# Reshaping a nanobody against a Faecalicoccus DUF1307 protein

The starting design was a 120-residue nanobody set against a DUF1307 domain-containing protein from Faecalicoccus, across a surface of helices, strands and loops. All structures and changes in binding described here were computed, not measured.

Target sequence: MNGGVMEVSSDFEYNKDKDIILSQKQHTLITVSDQNTYDQMVQTFQASQQANDYKDIKGVSYSFENNDENLSIDETIDINFNTISSDDYHVMVNGQTDVKGTSSPIISATKTKENLESMGFVCEMQ

Starting nanobody: QVQLQESGGGLVQPGGSLRLSCAASGSNYTIFLTGWYRQAPGKQREQVATIFLLGGTNYADSVKGRFTISRDNAKNTVYLQMNSLKPEDTAVYYCNAVGKERLRPISESWGQGTQVTVSS

The two are predicted to dock like this:
Amino acid sequence: MNGGVMEVSSDFEYNKDKDIILSQKQHTLITVSDQNTYDQMVQTFQASQQANDYKDIKGVSYSFENNDENLSIDETIDINFNTISSDDYHVMVNGQTDVKGTSSPIISATKTKENLESMGFVCEMQ
Amino acid sequence: QVQLQESGGGLVQPGGSLRLSCAASGSNYTIFLTGWYRQAPGKQREQVATIFLLGGTNYADSVKGRFTISRDNAKNTVYLQMNSLKPEDTAVYYCNAVGKERLRPISESWGQGTQVTVSS
């Protein structure tokens, strides 16, 4: 009997010839069994959305949907790698808040697949 | 980003007790739930106990009545009190937290693990 379940999936667009990632769409589904915690989670996500926390981060779209019957939240984030700065990307991935730079990250699609598989993800490239 | 550090593992005889601690550190995050998981050699990681932000708890059937999860909010620390330990409880115990901070997606964090060995 689990107190919570978290499922993460991502879809990447990439340039096969250059081996670079162009975009990422990530879904995170979290389900809890505690109604009070669910209510607080929804309030936290609603407050973040109302504050438009991502408004100053170019290349990112953010949304969530909650399901009161399942006590779940499906969080979606879209990243455009031609637009996002390396600093903003690293804050989102690594939590580094004092790095500065404006160039967009160049990220290998094959190395990303290798890294995700090492973490236990099942990856398919097409 | 939240960082988790477990402590309190060790070697104990059957029937004994241990208390594990999971200290959370980091800034600007909200933790919705913290849990203890365990993994014995050659087995899958399994849920042991969970404590939610507002105090609700869940336990695996195999530990109900013997283990108690609790939280000290002032210290940002979650505890697992393990009583009446059995050899079957031998495993690496991991702390896990699910939370959110601004400018990052909801995420899961794991500690490095602490070994609990129950043997005579």
């Amino acid at each position: 009997m689990n107190g919570g379940v978290m499922e993460v999936s991502s879809d990447f667009e990439y340039n096969k010839d250059k081996d670079i990632i162009l975009s990422q769409k990530q879904h995170t589904l979290i389900t809890v069994s505690d109604q009070n915690t669910y209510d607080q989670m929804v309030q936290t996500f609603q407050a973040s959305q109302q504050a438009n926390d991502y408004k100053d981060i170019k290349g990112v779209s953010y949304s969530f949907e909650n399901n009161d019957e399942n006590l779940s939240i499906d969080e979606t984030i879209d990243i455009n790698f031609n637009t996002i700065s390396s600093d903003d990307y690293h804050v989102m991935v690594n939590g580094q808040t004092d790095v500065k730079g404006t160039s967009s990250p160049i990220i290998s699609a094959t190395k990303t697949k290798e890294n995700l598989e090492s973490m236990g993800f099942v990856c398919e490239m097409q | 980003q939240v960082q988790l550090q477990e402590s309190g593992g060790g070697l104990v005889q059957p029937g004994g007790s241990l208390r594990l601690s999971c200290a959370a550190s980091g800034s600007n995050y909200t933790i919705f739930l913290t849990g203890w998981y365990r993994q014995a050699p050659g087995k899958q990681r399994e849920q042991v106990a969970t404590i939610f932000l507002l105090g609700g708890t869940n336990y695996a059937d195999s530990v109900k009545g013997r283990f108690t999860i609790s939280r000290d909010n002032a210290k940002n620390t979650v505890y697992l009190q393990m009583n009446s330990l059995k050899p079957e409880d031998t495993a690496v115990y991991y702390c896990n937290a699910v939370g959110k901070e601004r400018l990052r997606p909801i995420s899961e964090s794991w500690g490095q693990g602490t070994q609990v060995t129950v043997s005579s």

Residues are numbered sequentially along each chain, not by an antibody scheme. The nanobody's CDR1 placed F32 against the target helix bearing M41, T44 and F45. CDR2 lay over target G3 and the stretch from V32 to Q40. CDR3 reached from the target's strand residues M6, T28 and I30 across to Y54 and M92, forming salt bridges from K100 to target E75 and from R102 to target D53.

Each new design was built from and compared with the best so far, called the reference.

## F52->L and V98->M

In CDR2, F52 rested on target G3, V32, D34 and T37, while V98 in CDR3 touched target M6 and I30. With leucine and methionine in their places, the design was predicted to bind worse and was dropped. No reliable pose emerged. Both replacements were hydrophobic, so altered shape may have mattered, but neither could be singled out.

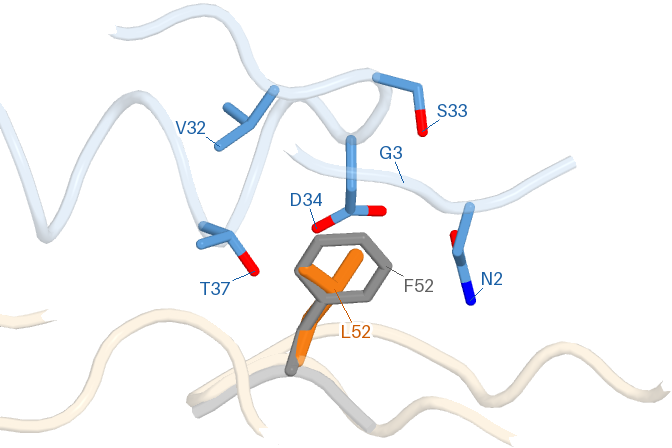
F52->L near target G3, V32, D34 and T37, with the old side chain gray, the new one orange and target residues blue. In every panel, a dashed line is a polar contact in that particular model; only those that persist from model to model count as bonds in the text.

## F32->N and T50->G

F32 in CDR1 lay against target M41, T44 and F45, and T50 in CDR2 met target G3. Predicted binding was much weaker after these mutations, so the reference stood. The variant could not be placed with confidence. A small, polar asparagine probably covered the hydrophobic helix face poorly, though losing the threonine side chain may also have hurt.

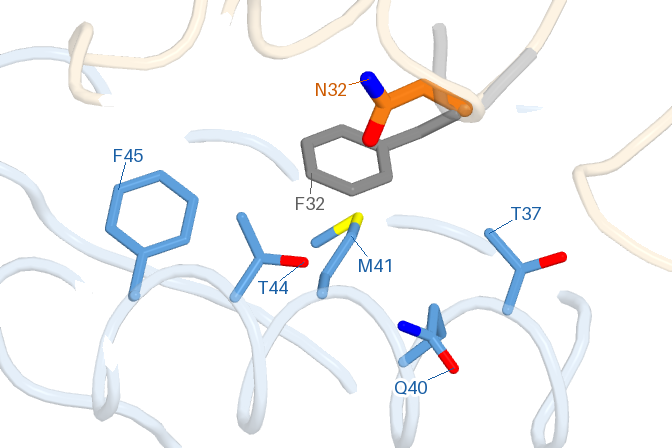
F32->N, laid onto the reference pose, beside target M41, T44 and F45.

## P105->I

P105 in CDR3 touched target I77. Its replacement with isoleucine was computed to be unfavorable and was not kept. The resulting pose was uncertain. Isoleucine can supply hydrophobic contact too, so the loss may have come from releasing proline's restraint on the loop backbone.

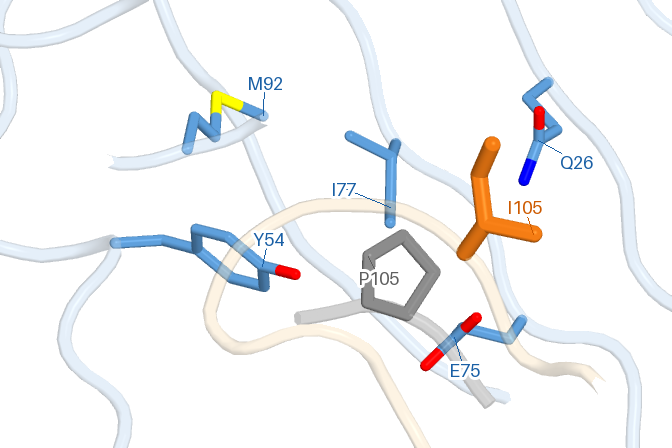
P105->I near target Y54, I77 and M92.

## T50->W and R104->P

T50 in CDR2 sat against target G3. R104 in CDR3 made a backbone hydrogen bond to target Y54, bonded to the backbone of M92 and V93, and leaned on M92 and G95. This design came out far behind in the prediction and was discarded.

No dependable structure was obtained. Proline lacks both a backbone NH and arginine's hydrogen-bond donors, so it probably could not sustain that network. Tryptophan may also have crowded the target's N-terminal loop.

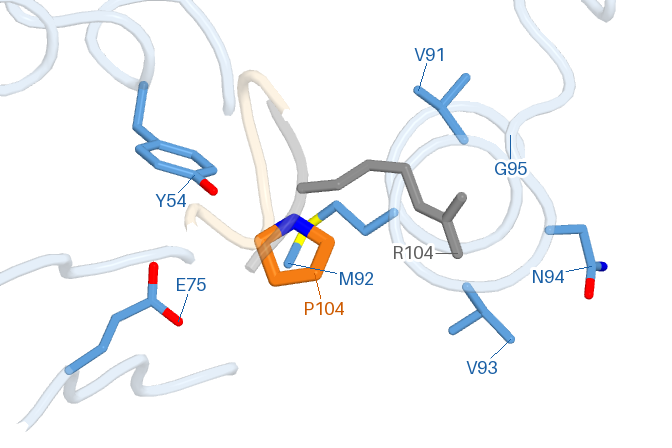
R104->P, superimposed on the reference pose, near target Y54, M92, V93 and G95.

## R102->Y and I106->R

Within CDR3, R102 paired with target D53, while I106 nestled among target T28, I30, F45 and E75 and made a backbone hydrogen bond to E75. Together the mutations were predicted to be very harmful, leaving the reference unchanged.

The new contacts could not be established. Tyrosine could not preserve the salt bridge, and arginine brought a charge to a largely nonpolar site. Either might have accounted for the loss.

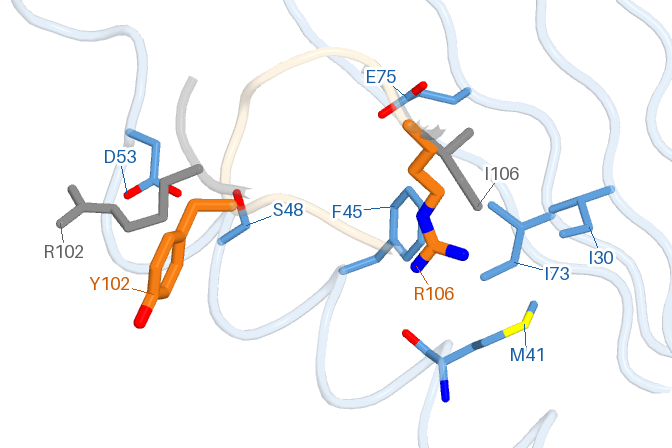
I106->R and R102->Y, laid onto the reference pose, with target I30, F45, D53 and E75.

## L33->F

L33 in CDR1 only grazed target G3, G4 and V32. With phenylalanine there, predicted binding was stronger, and this design became the reference. The ring settled against target G4 and V32. Glycine leaves its backbone accessible to a flat ring, so F33 likely filled space that leucine had left open. As the only mutation, it could take the credit.

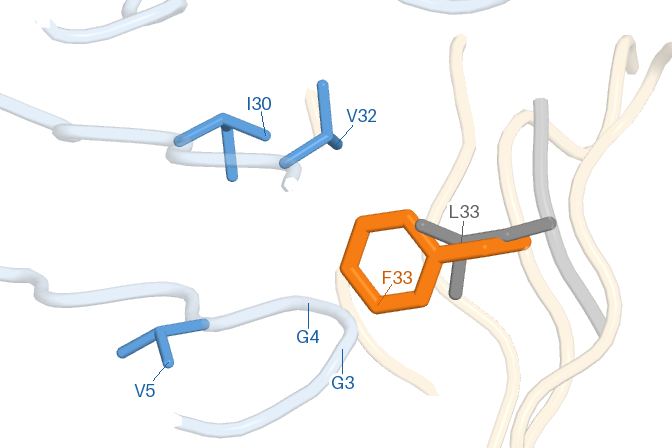
L33->F beside target G3, G4 and V32.

## K100->G and E108->G

In CDR3, K100 lay on target F45 and formed a salt bridge with E75, while E108 touched target M6. The double glycine design was predicted to bind far worse and was set aside. It yielded no trustworthy pose. Removing both side chains presumably sacrificed packing and a charge pair, and may have loosened the loop as well.

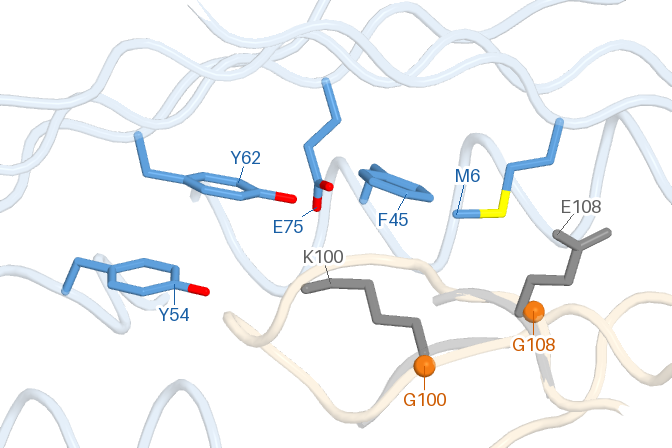
K100->G and E108->G, overlaid on the reference pose, near target M6, F45 and E75.

## F33->L and P105->M

This design restored leucine at CDR1 position 33, where the ring had met target G4 and V32, and replaced CDR3's P105, which touched target I77. It fell far behind in the prediction, so both reference residues stayed.

Its placement was unresolved. The reversion probably surrendered the earlier gain, while methionine, like isoleucine before it, may have failed to hold the loop as proline did.

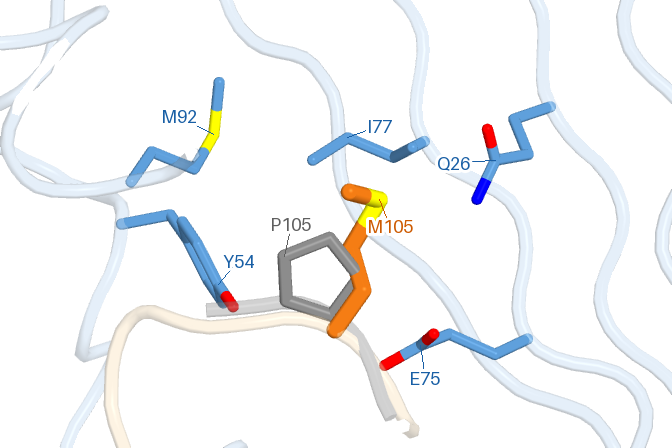
P105->M near target Y54, I77 and M92.

## F32->V and L103->E

F32 in CDR1 covered target M41, T44 and F45, and L103 in CDR3 rested on target D53. The pair of mutations was computed to be strongly unfavorable and was not retained. Without a convincing pose, only chemistry offered explanations: valine may have been too short to cover the helix, and glutamate may have been repelled by D53.

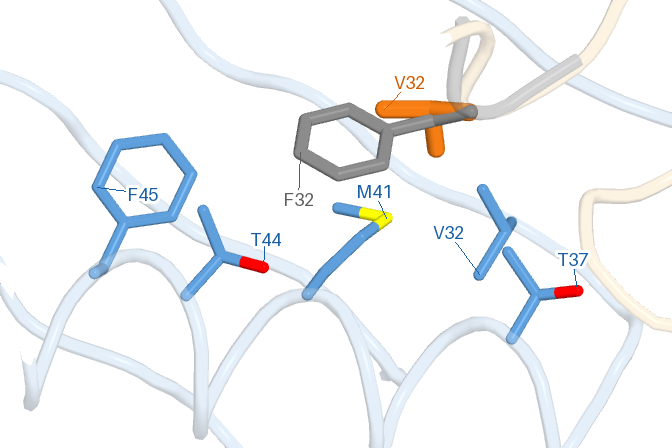
F32->V, laid onto the reference pose, facing target M41, T44 and F45.

## L54->G and L103->K

L54 in CDR2 touched target N36, and L103 in CDR3 touched target D53. Replacing these leucines put the design ahead in the prediction, and both mutations entered the reference.

G54 made a backbone hydrogen bond to target T37. K103 stayed against target D53 and added a backbone hydrogen bond to it. Elsewhere, binder N58 gained contact with target N2, while F52 lost target D34 and P105 lost target I77. Glycine may have let CDR2 approach the helix, and lysine plausibly suited its acidic neighbor, although no salt bridge appeared. Their contributions could not be separated.

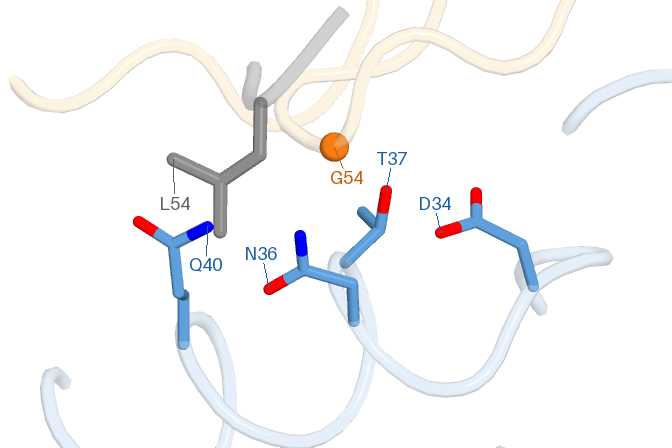
L54->G near target D34, N36, T37 and Q40.

## F33->I and K103->S

F33 in CDR1 contacted target G4 and V32, while K103 in CDR3 held target D53 through packing and a backbone hydrogen bond. Predicted binding was weaker with these mutations, and neither was kept.

I33 touched target V5, I30 and V32, and S103 hydrogen-bonded to D53 without packing against it. Binder P105 gained target Y54 and I77, but F32 lost target F45, and F52 lost target G3 and G4. The poorer seating of those rings may have outweighed the new contacts.

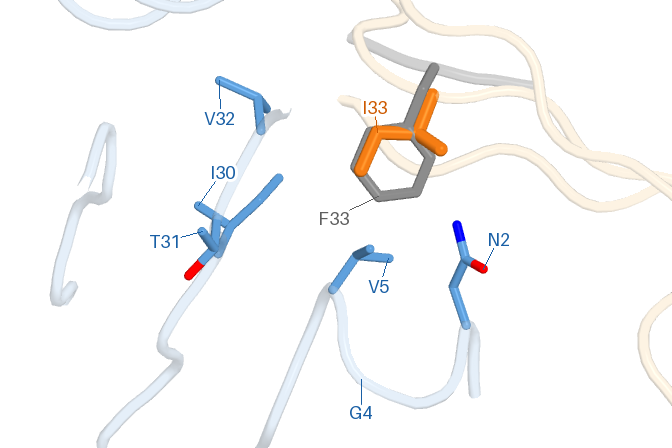
F33->I among target G4, V5, I30 and V32.

## F52->Q

In the reference, F52 of CDR2 spread over target G3, G4, V32, S33 and T37. Glutamine was predicted to be harmless but no real help, so phenylalanine remained.

Q52 hydrogen-bonded to the backbone of target G3, S33 and D34 and to the S33 side chain, and it touched G3, D34 and T37. Binder F33 also reached target V5, and L53 gained packing and a backbone hydrogen bond with target T37. These target loops offered exposed polar groups, so hydrogen bonding apparently made up for the missing ring.

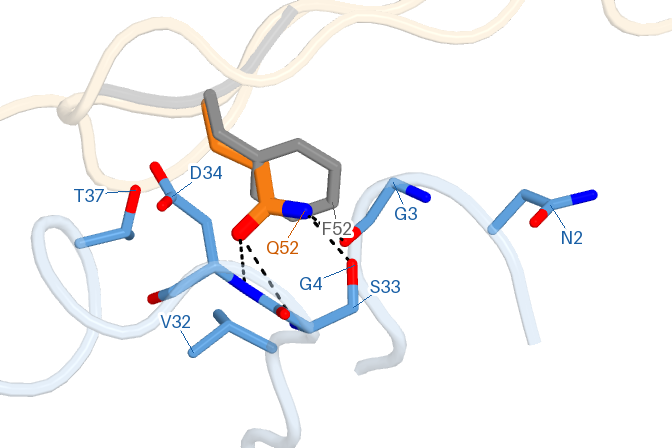
F52->Q beside target G3, S33, D34 and T37.

## F32->I and F33->T

These CDR1 neighbors faced different patches, F32 meeting target M41, T44 and F45, and F33 meeting target G4 and V32. Without the two rings, the design was predicted to bind worse and was dropped.

I32 kept M41 and F45 but lost T44, which binder T30 picked up. T33 had no consistent contact with the target. The smaller side chains probably left the interface less well filled.

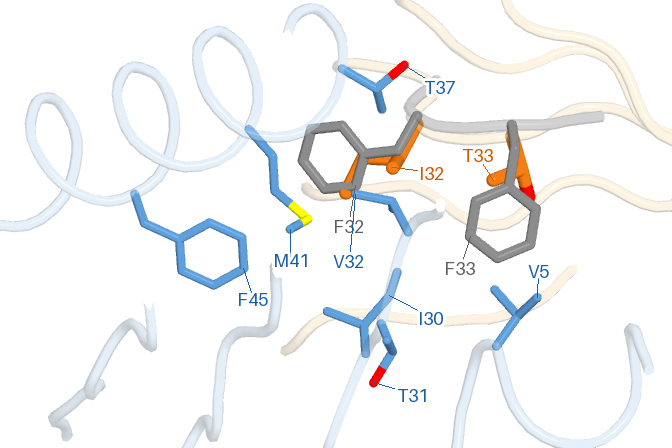
F32->I and F33->T near target V32, M41 and F45.

## F33->P and V98->I

F33 in CDR1 lay on target G4 and V32, and V98 in CDR3 touched target M6. The design came out about level in the prediction, and the reference was retained.

The nanobody adopted a different pose, with P33 on target M6 and V8 and I98 on M6. The tie therefore seemed to reflect another way of docking, and did not show that proline could fill the ring's original place.

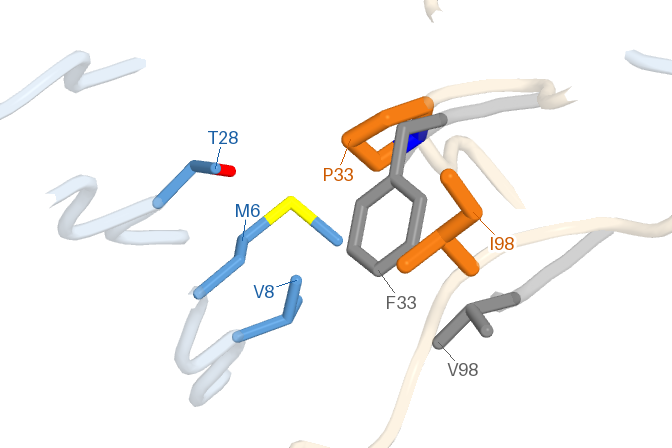
F33->P and V98->I near target M6, V8 and T28, with the old binder laid onto the new pose.

## F32->I and F52->W

F32 in CDR1 sat on target M41, T44 and F45, while F52 in CDR2 covered target G3, G4, V32, S33 and T37. This combination was computed to be unfavorable and was not carried forward.

I32 again ceded target T44 to binder T30. W52 kept most of the old contacts and hydrogen-bonded to the backbone of target N2. Binder N58 also bonded to N2, and P105 regained target I77. However, F33 lost target G4 and V32, and E108 lost target M6. The bulky indole may have displaced its neighbors, but I32, present in both this and an earlier setback, was also a plausible cause.

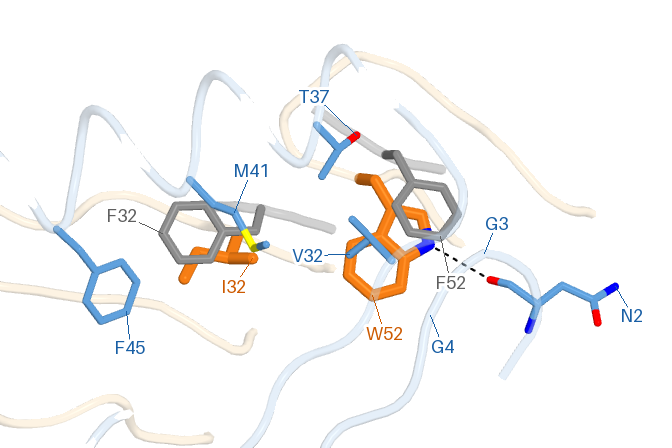
F52->W and F32->I with target N2, G3, V32, M41 and F45.

## I106->V and E108->L

In CDR3, I106 contacted target T28, I30, F45 and E75, with a backbone hydrogen bond to E75, and E108 lay against target M6. The mutations were predicted to be helpful, and this design became the reference.

V106 preserved all of those interactions, and L108 still met M6, so the contacts alone did not explain the gain. Leucine was plausibly a better partner than charged glutamate for a nonpolar methionine, but neither mutation was tested alone.

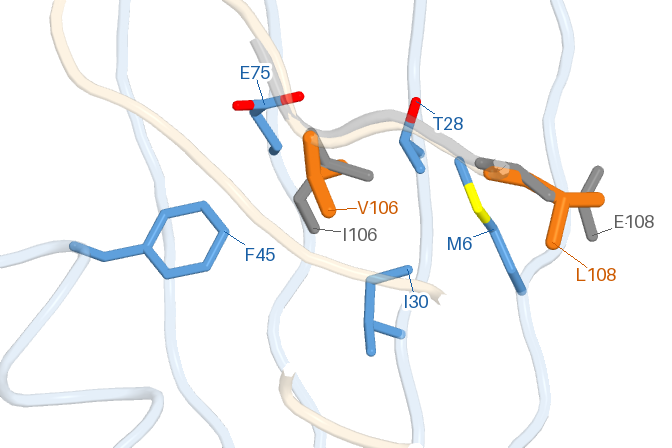
I106->V and E108->L beside target M6, T28, I30, F45 and E75.

## The final design

The best design combined L33->F, L54->G, L103->K, I106->V and E108->L. Its predicted binding was far stronger than that of the start, and its interface was modelled with moderate confidence.

Final nanobody: QVQLQESGGGLVQPGGSLRLSCAASGSNYTIFFTGWYRQAPGKQREQVATIFLGGGTNYADSVKGRFTISRDNAKNTVYLQMNSLKPEDTAVYYCNAVGKERKRPVSLSWGQGTQVTVSS

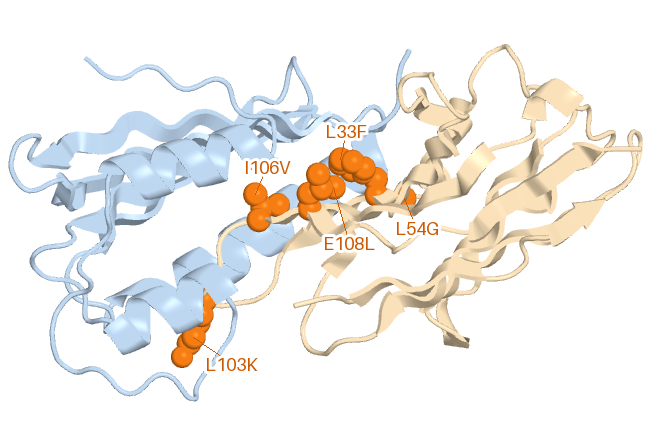
The whole final complex, with the target pale blue, the binder pale orange and side chains that differ from the start as orange spheres.

## What this target wants from a binder

In this pose, the predictions favored phenylalanine at binder positions 32 and 33, covering the target's M41, T44 and F45 helix face and its G4 and V32 patch. Binder position 52 accepted either phenylalanine's packing or glutamine's hydrogen bonds. Glycine at 54, beside target T37, was favored together with lysine at 103, beside target D53.

Elsewhere in CDR3, the favored designs kept positive K100 and R102 opposite target E75 and D53, R104 bonded to the target backbone at M92 and V93, and proline at 105. Aliphatic side chains at binder positions 98, 106 and 108 matched the target's strand surface around M6 and I30.

The predictions argued against replacing P105 or shrinking F32. They also disfavored designs with an acid at binder position 103, arginine at 106, proline at 104, glycines at 100 and 108, or glycine or tryptophan at 50. Most of those warnings came from paired mutations, so they applied more firmly to the combinations than to any single residue.